The binder covers a surface of TsaE, a tRNA threonylcarbamoyladenosine biosynthesis protein from a Gammaproteobacteria bacterium, where a helix near the amino terminus lies beside several strands and loops. The binder is an antibody Fv. All structures and binding outcomes described here are predictions, with no affinity measurements behind them.

Target sequence: MTVPYEKKRVLPLSNLEATEALGASLATQFRRGLVFLRGPLGAGKTTLVRGWLRALGFDGPVKSPTFTLVEPYEIDSVQILHFDLFRIANPSEIEYIGMLEHLETSQLQFVEWPERGENHLPKPDLDVQLEYDGPCRQAMISVENVKQKLV

Starting Fv: VH: QVQLQQSGPRLVRPSQTLSLTCAISGDSITSGGNWWSWIRQSPSRGLEWLGRTFARISGKNDYAVSVKSRITVNPDTSRNQFTLQLNSVTPEDTALYYCAREGALDPLSFGILDYWGQGTLVTVSS VL: QSALTQPASVSGSPGQSITISCTGTSSDIRRYNSVSWYQQHPDKAPKVLLYEVTKRPSGVSSRFSGSKSGNTASLTISGLQAEDQADYHCSSLVDFTYTVFGGGTKLTVL

Here is the predicted structure of the unmutated complex.
Amino acid sequence: MTVPYEKKRVLPLSNLEATEALGASLATQFRRGLVFLRGPLGAGKTTLVRGWLRALGFDGPVKSPTFTLVEPYEIDSVQILHFDLFRIANPSEIEYIGMLEHLETSQLQFVEWPERGENHLPKPDLDVQLEYDGPCRQAMISVENVKQKLV
Amino acid sequence: QVQLQQSGPRLVRPSQTLSLTCAISGDSITSGGNWWSWIRQSPSRGLEWLGRTFARISGKNDYAVSVKSRITVNPDTSRNQFTLQLNSVTPEDTALYYCAREGALDPLSFGILDYWGQGTLVTVSS
Amino acid sequence: QSALTQPASVSGSPGQSITISCTGTSSDIRRYNSVSWYQQHPDKAPKVLLYEVTKRPSGVSSRFSGSKSGNTASLTISGLQAEDQADYHCSSLVDFTYTVFGGGTKLTVL
């Protein structure tokens, strides 16, 4: 019998360090799967990815791949892809750039601005909405597949 | 099974540095993104979380404001252990010190201290 | 970082229900659901009893239950037994970064 847990959570974030710490904490729980990162510019999407990758052992620079579309990482034989779809003009470009094949050949994927490719992307395992909350931030997190391997 | 074994001196003089070691067996200090924490306990203040380290990245530490200027927590991945250094101690630092693993028990849970060391009573004599 | 407030002691007779309060602020207990309770018997390290306000780890009796309202979290022990005599500590994780504890409550079983 599985123990029920909340599918959605709203998680307050007092500052940049809290967003990075949330990313690190999620890394202990979600090592594989498709992660959507939604929210306006500056809400902390890339900061959350940085915290996550740091927790997995990556110590290099982590920047949004806004112009390159994708940034690959390999950590302990795990293939990780970080996409930023901000500059996608047409959702059909998802198929043209081979993104679905990349999703199948990697284990953990972060997709910033997933709405730019919606209807052409699979459903995420984790859907993160980052928002401003006055001088602070908050994250609304939806877990879609509890079977994804935690560490 | 995971076990945390503490060691270090039990008497420290004021103004000196308190140093304790926590050795981990049954788990790796770099496993699963777990944090590794120090907590102390005294009759006047109860349990007090001091800080934590994340051993997969050098220098990734969080410290309680009350001790931030004096505390260092260092992982040693080659020995599968982590240390506490608390500088410039006073008798107010007299306490029972614990190390603990800090992690999660299910998705979207955080900050759970699920394995604790045996405790080390450190006396700072004035 | 401020400590959470717990009563220093609570007592009850076998079979009764008792409740231990843990009061914080809008910056900890009210804001975060990362509220845990730890049971500590004499000369032993604390053991996690509840997490995320209400959840029990495997092996913890259903006699232990938790709740929170506003700035206050509560631990309820129903069907009190002699072995429940221990210290009880609440905690809250703030900003996914640091933990604040309550002062602890000594439970005496009469």

Numbering is sequential along each chain and follows no antibody scheme. Binder residues are marked heavy or light, and all others belong to the target. Each round is compared with the running best, initially the starting Fv.

In round 1, heavy L108K is predicted to be severely damaging. Heavy Leu108, in CDR-H3, rests against target Arg9, Ile141 and Val143 and makes backbone hydrogen bonds to Arg9 and Gln29. The lysine variant cannot be placed reliably on the target, plausibly because a charged amine is costly to bury among aliphatic side chains and beside an arginine. The leucine stays.

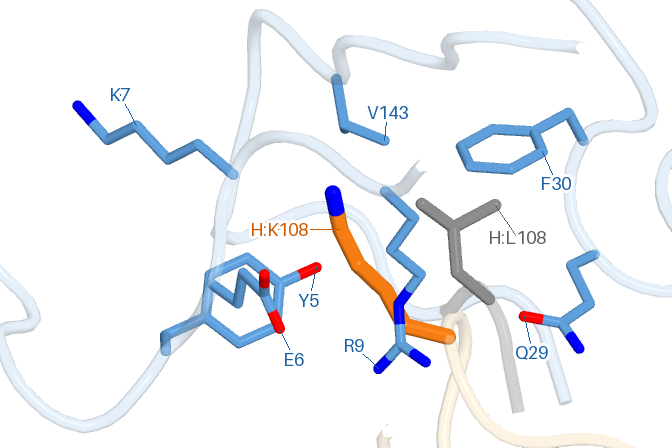
Heavy L108K near target Arg9, Gln29, Phe30 and Val143, with the old side chain gray, the new one orange and target residues blue. Throughout, dashed lines are the polar contacts of just the one model drawn; the discussion ignores those that don't recur across predictions.

Round 2 tries heavy L108N + light Y32L, and predicted binding is greatly reduced. Light Tyr32, in CDR-L1, lies against target Pro12 in the running best, but the variant has no dependable bound structure for comparison. A small polar asparagine probably suits Ile141 and Val143 less well than heavy Leu108 does, although losing the tyrosine ring may also contribute. Neither substitution is kept.

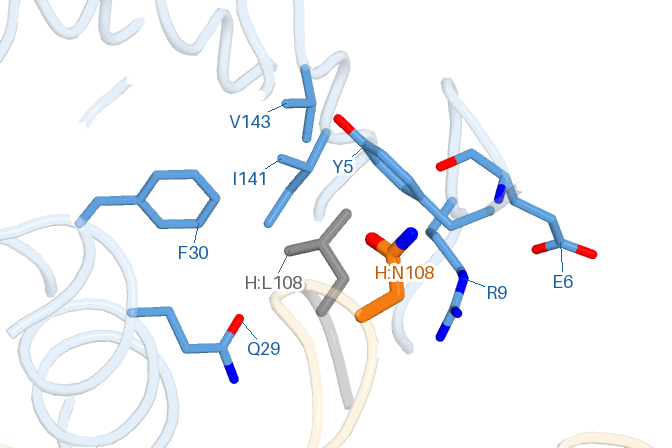
Heavy L108N, overlaid on the earlier pose, with target Arg9, Gln29, Ile141 and Val143.

Heavy P107L, in round 3, is expected to help. In CDR-H3, heavy Pro107 contacts target Tyr5, whereas the leucine reaches Phe30 and Leu150. A longer, branched nonpolar side chain probably covers this hydrophobic patch more fully, and removing the proline ring also frees a backbone amide. This variant becomes the running best.

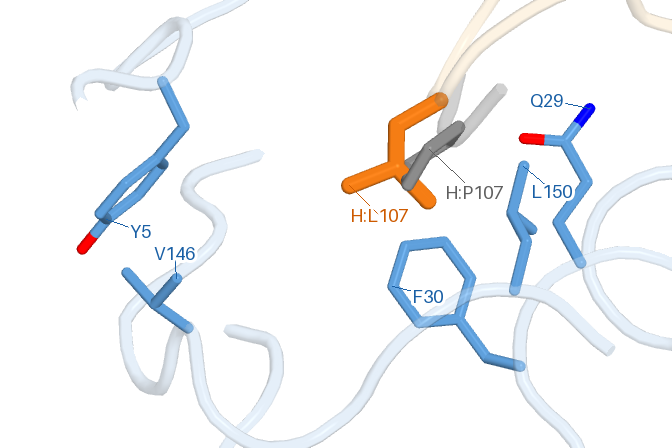
Heavy P107L with target Tyr5, Phe30 and Leu150.

Round 4 combines heavy L108D + light F96P and is predicted to be very harmful. Light Phe96, in CDR-L3, normally sits among target Leu11, Leu13, Ala21 and Leu22, so two hydrophobic contacts are altered at once, and no credible complex emerges. Aspartate would bring a charge to Ile141 and Val143, while proline would fill less space and constrain CDR-L3. Either could be responsible, and both are discarded.

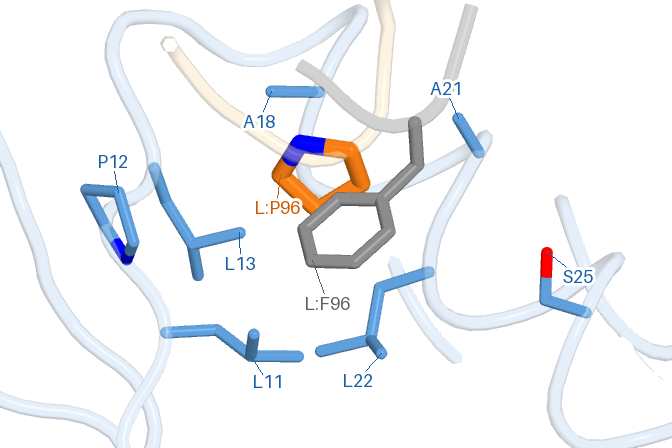
Light F96P with target Leu11, Leu13, Ala21 and Leu22.

With heavy G32L + light D95S in round 5, predicted binding is reduced. Heavy Gly32, in CDR-H1, only grazes target Arg31, and the leucine settles against Thr28 and Arg31. In CDR-L3, light Asp95 hydrogen-bonds to the side chain and backbone of Ser14 and contacts Ala18, but the serine retains only glancing contact here. Elsewhere, light Arg31 gains a salt bridge to target Asp133, and heavy Arg56 no longer sits near the like charge of target Arg31. The lost hydrogen bonds may outweigh these gains, though the two substitutions cannot be separated. The running best is unchanged.

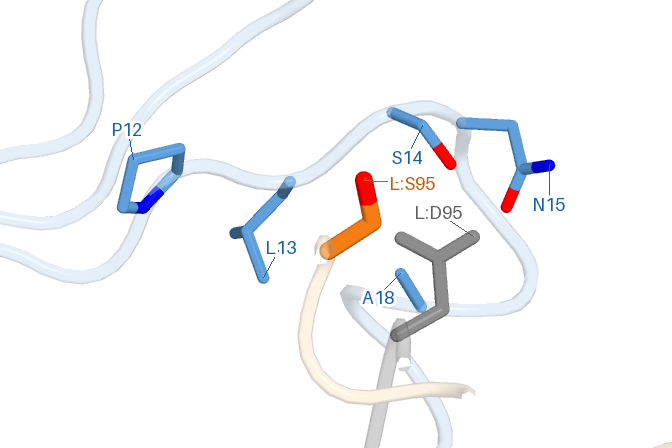
Light D95S with target Pro12, Ser14 and Ala18.

Round 6, heavy K60M + light D95S, is predicted to be advantageous. Heavy Lys60, in CDR-H2, has no lasting contact, whereas methionine lies against Glu20 and Ala24 on the target helix. This time light Ser95 preserves the hydrogen bonds to Ser14. Heavy Trp35 gains contact with Ala21 and a hydrogen bond to Ser25, and heavy Ser58 gains a backbone hydrogen bond to Arg54, while light Arg31 leaves Pro12 and light Phe96 leaves Leu13. The contrast with round 5 suggests that the accompanying heavy substitution matters, with flexible, nonpolar methionine perhaps seating the Fv better along the helix. Both substitutions are carried forward.

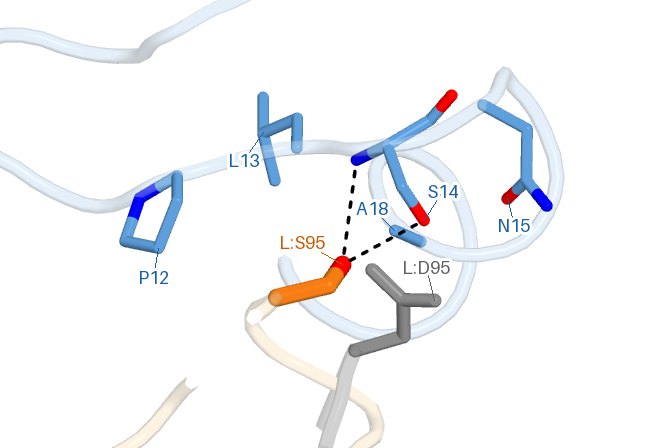
Light D95S beside target Pro12, Leu13, Ser14 and Ala18.

Round 7 introduces heavy R56V + light F96I, and predicted binding is improved. In CDR-H2, a hydrogen bond from heavy Arg56 to the backbone of target Ala55 gives way to valine packing against that residue. Light Ile96 keeps the phenylalanine's contacts with Leu11 and Leu22 and its main-chain hydrogen bond with Pro12, but exchanges Ala21 and Ser25 for Leu13. Heavy Phe110 loses contact with Gln29. Compact branched side chains seem to suit both nonpolar sites, though neither can be credited alone. The pair joins the running best.

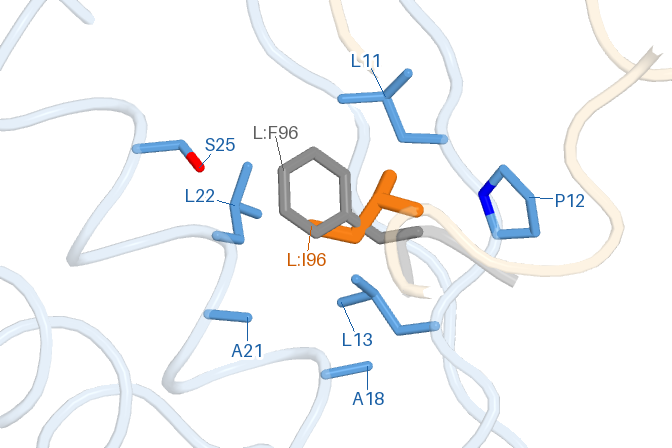
Light F96I with target Leu11, Pro12, Leu13 and Leu22.

Heavy D106H + light E52D, in round 8, is expected to hurt considerably. Heavy Asp106, in CDR-H3, hydrogen-bonds to target Tyr5 and forms a salt bridge with Lys7, whereas histidine merely brushes Pro4, Glu6 and Gln29. Light Glu52, in CDR-L2, pairs with both Lys7 and Arg9, but the shorter aspartate reaches only Arg9. Lys7 thus loses its acidic partners, a likely cost that a new contact between light Ile96 and Ala18 does not offset. The variant is set aside.

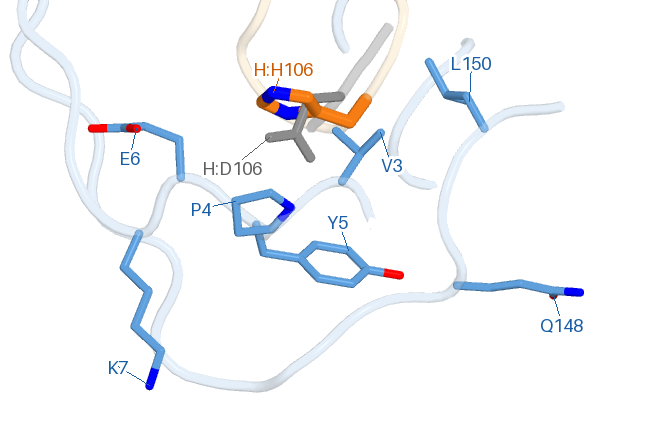
Heavy D106H with target Pro4, Tyr5, Glu6 and Lys7.

In round 9, heavy I57L + light I96Q is predicted to be harmful. Heavy Ile57, in CDR-H2, lies against target Arg54 and Ala55, and leucine holds neither contact. Light Gln96 remains among Leu11, Leu13 and Leu22 but lacks the main-chain bond to Pro12. Nearby CDR-H2 residues gain contacts with target Thr28, Arg54 and Asp59, while heavy Met60 loses Glu20, light Asn33 its backbone bond to Arg9, and light Glu52 its salt bridge to Lys7. Altered branching and a polar amide among leucines are both plausible penalties, and both isoleucines stay.

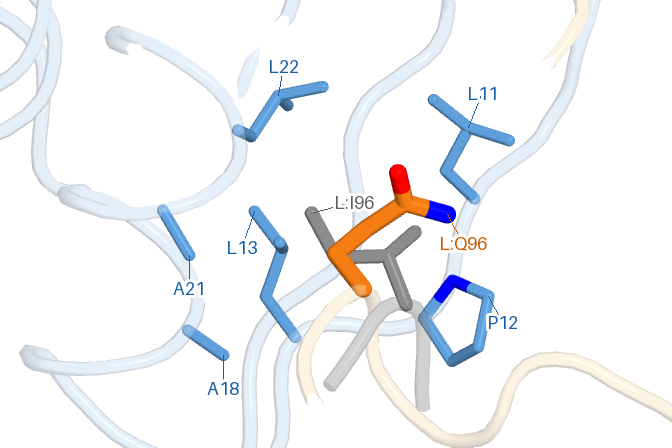
Light I96Q with target Leu11, Pro12, Leu13 and Leu22.

Light K55F, in round 10, is predicted to be tolerated, with essentially no change. Light Lys55, in CDR-L2, sits near the like charge of target Lys7. Phenylalanine removes that charge but finds no stable contact, which suggests that the repulsion is minor. The running best retains lysine.

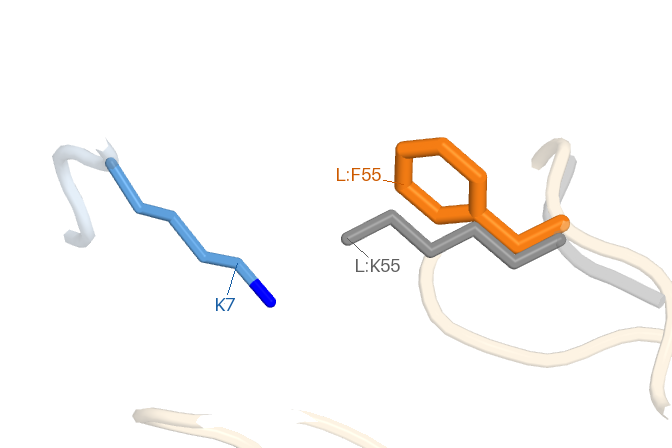
Light K55F with target Lys7.

For round 11, heavy D106T + heavy L107K, predicted binding is sharply reduced. In the running best, heavy Leu107 nestles among target Tyr5, Gln29, Phe30, Gln148 and Leu150 and makes a backbone hydrogen bond to Lys7. The variant yields no trustworthy complex. Threonine cannot supply the salt bridge of heavy Asp106, and lysine would put a charge against aromatic and aliphatic residues, so both may contribute. Neither is adopted.

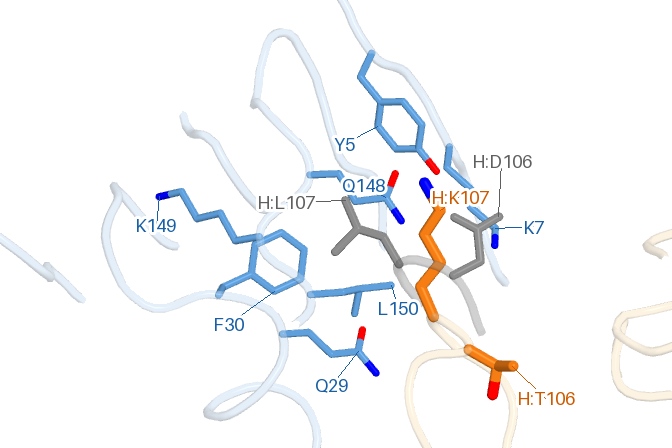
Heavy D106T + heavy L107K, overlaid on the earlier pose, with target Tyr5, Lys7, Phe30 and Leu150.

Round 12 tests heavy R52I + heavy L107D, which is predicted to be highly damaging. Heavy Arg52, in CDR-H2, makes only marginal contact with target Ala21, and the variant's placement is too uncertain to show new contacts. A carboxylate facing Phe30 and Leu150 is the more obvious liability, but a structural role for the arginine cannot be excluded. The running best stands.

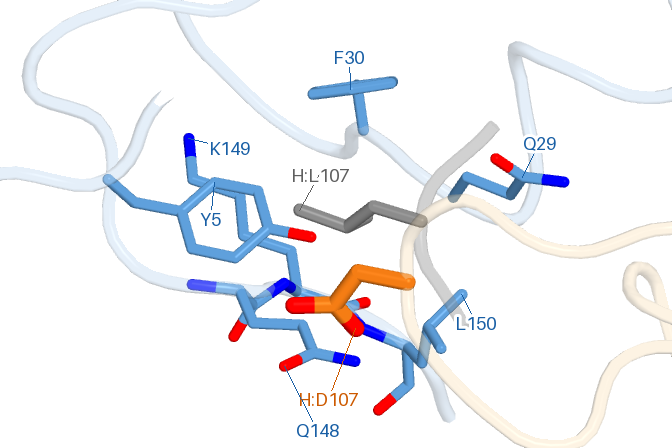
Heavy L107D, overlaid on the earlier pose, with target Tyr5, Phe30 and Leu150.

In round 13, heavy L107R + light V94I is expected to hurt badly. Light Val94, in CDR-L3, scarcely reaches target Pro12, and its replacement is conservative, whereas arginine puts a large charged group at the Phe30 patch. No reliable bound arrangement results. Lysine, aspartate and arginine at heavy position 107 all point toward a need for a nonpolar residue, although each comes with a second substitution. This pair is also dropped.

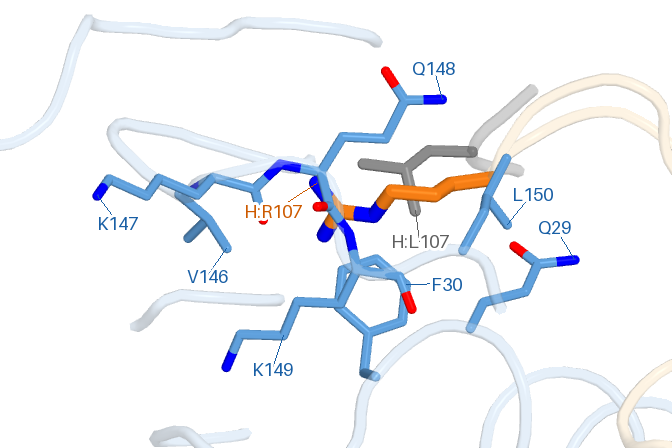
Heavy L107R, overlaid on the earlier pose, with target Gln29, Phe30, Gln148 and Leu150.

Round 14 makes the single substitution heavy F110T, predicted to be strongly harmful. Heavy Phe110, in CDR-H3, spans target Leu11 on a strand and Leu22 and Ser25 on the helix. With threonine, the Fv finds no well-defined position, probably because so small and polar a side chain cannot fill the space between strand and helix. Phenylalanine is retained.

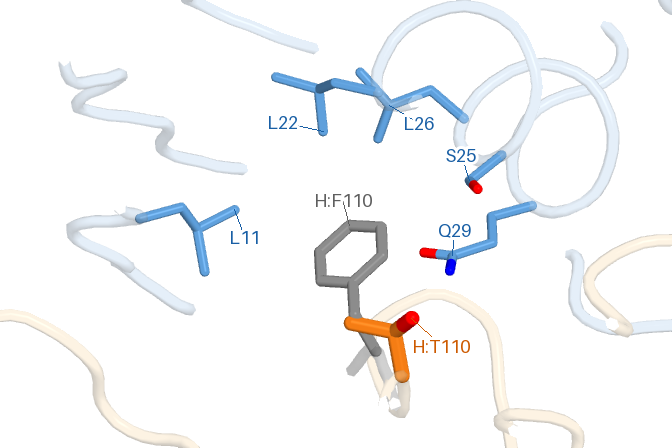
Heavy F110T, overlaid on the earlier pose, with target Leu11, Leu22 and Ser25.

With heavy V56S + heavy L108Y in round 15, predicted binding is much reduced. Heavy Val56 contacts target Ala55, and heavy Leu108 fits among Arg9, Phe30, Ile141 and Val143. The variant's contacts cannot be assigned with confidence. Tyrosine may be too bulky for the leucine's pocket, or its hydroxyl too polar, and serine offers Ala55 less nonpolar surface. Neither is carried forward.

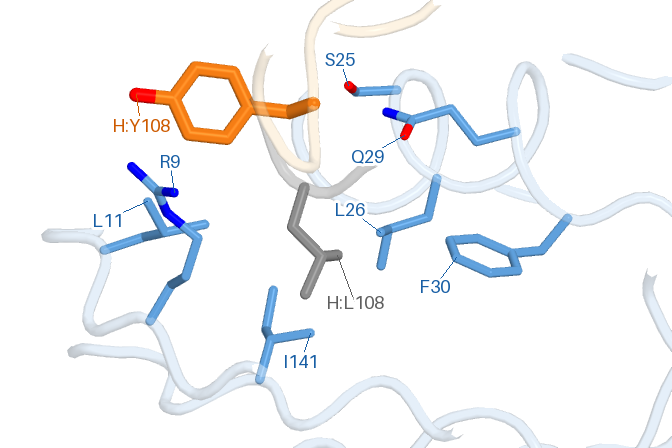
Heavy L108Y with target Arg9, Gln29, Phe30 and Ile141.

Heavy D106E + light S95D, in round 16, leaves predicted binding about unchanged. Heavy Glu106 keeps the salt bridge to target Lys7 but not the hydrogen bond to Tyr5, and light Asp95 bonds to Ser14 much as serine does. Heavy Phe54, heavy Met60 and heavy Phe110 gain contacts with Thr28, Arg54 and Leu26, respectively, while light Ile96 loses Leu11 and its main-chain bond to Pro12. Preserving the charge pair and the Ser14 bonds may explain the tolerance. The running best is not replaced.

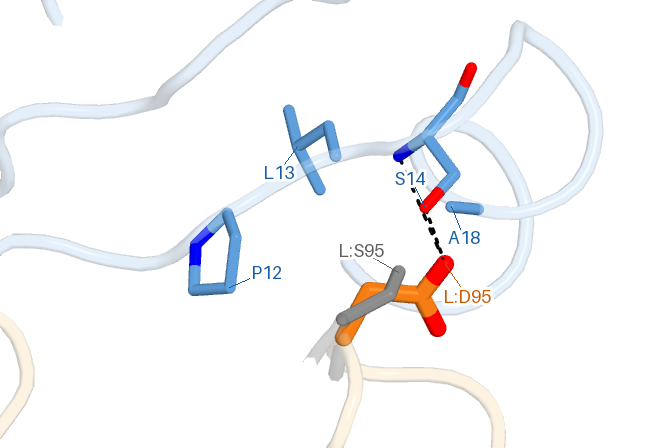
Light S95D with target Pro12, Ser14 and Ala18.

Round 17 pairs heavy I57E + heavy A104Y and is predicted to be very damaging. Heavy Ile57 rests on target Arg54 and Ala55, while heavy Ala104, in CDR-H3, just skims Gln29. Although glutamate could in principle pair with Arg54, no convincing complex is obtained. Lost nonpolar packing, crowding of CDR-H3 by tyrosine, or both may be the cause. Both substitutions are rejected.

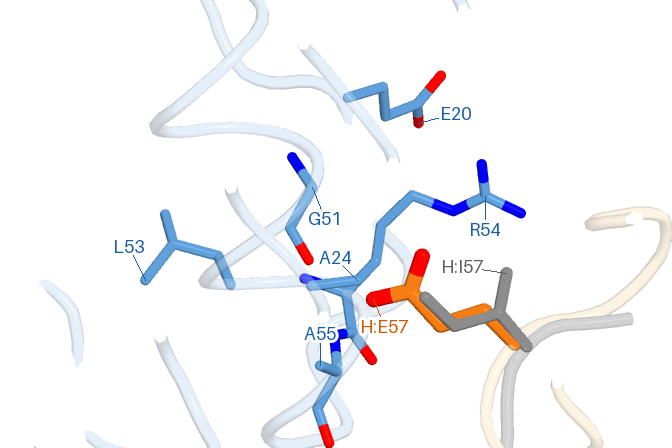
Heavy I57E, overlaid on the earlier pose, with target Glu20, Arg54 and Ala55.

The best design overall is that of round 7, carrying heavy R56V + heavy K60M + heavy P107L + light D95S + light F96I. Its predicted binding is greatly improved over the starting Fv, and its interface is modelled with confidence.

Final Fv: VH: QVQLQQSGPRLVRPSQTLSLTCAISGDSITSGGNWWSWIRQSPSRGLEWLGRTFAVISGMNDYAVSVKSRITVNPDTSRNQFTLQLNSVTPEDTALYYCAREGALDLLSFGILDYWGQGTLVTVSS VL: QSALTQPASVSGSPGQSITISCTGTSSDIRRYNSVSWYQQHPDKAPKVLLYEVTKRPSGVSSRFSGSKSGNTASLTISGLQAEDQADYHCSSLVSITYTVFGGGTKLTVL

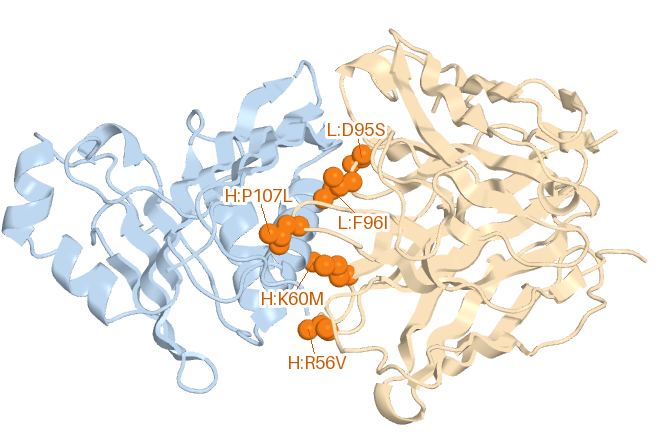
The whole final complex, with the target pale blue, the binder pale orange and side chains that differ from the start as orange spheres.

For this target, the predictions favor a nonpolar CDR-H3 core: heavy Leu107 against Phe30 and Leu150, heavy Leu108 against Ile141 and Val143, and the large ring of heavy Phe110 between Leu11 and Leu22. Single substitutions support each of these choices. Paired substitutions suggest, less directly, aliphatic side chains at light position 96 among the target leucines and at heavy positions 56 and 57 beside Ala55, with methionine at heavy position 60 along the helix.

Around this core, the predictions favor acidic side chains that reach Lys7 and Arg9, namely aspartate or glutamate at heavy position 106 and glutamate at light position 52. Serine or aspartate at light position 95 can supply hydrogen bonds to Ser14, while light position 55 appears to matter little. The changes to avoid are charged or polar groups at the hydrophobic sites, a small residue in place of heavy Phe110, probably extra bulk at heavy position 108, and any combination that leaves target Lys7 without an acidic partner.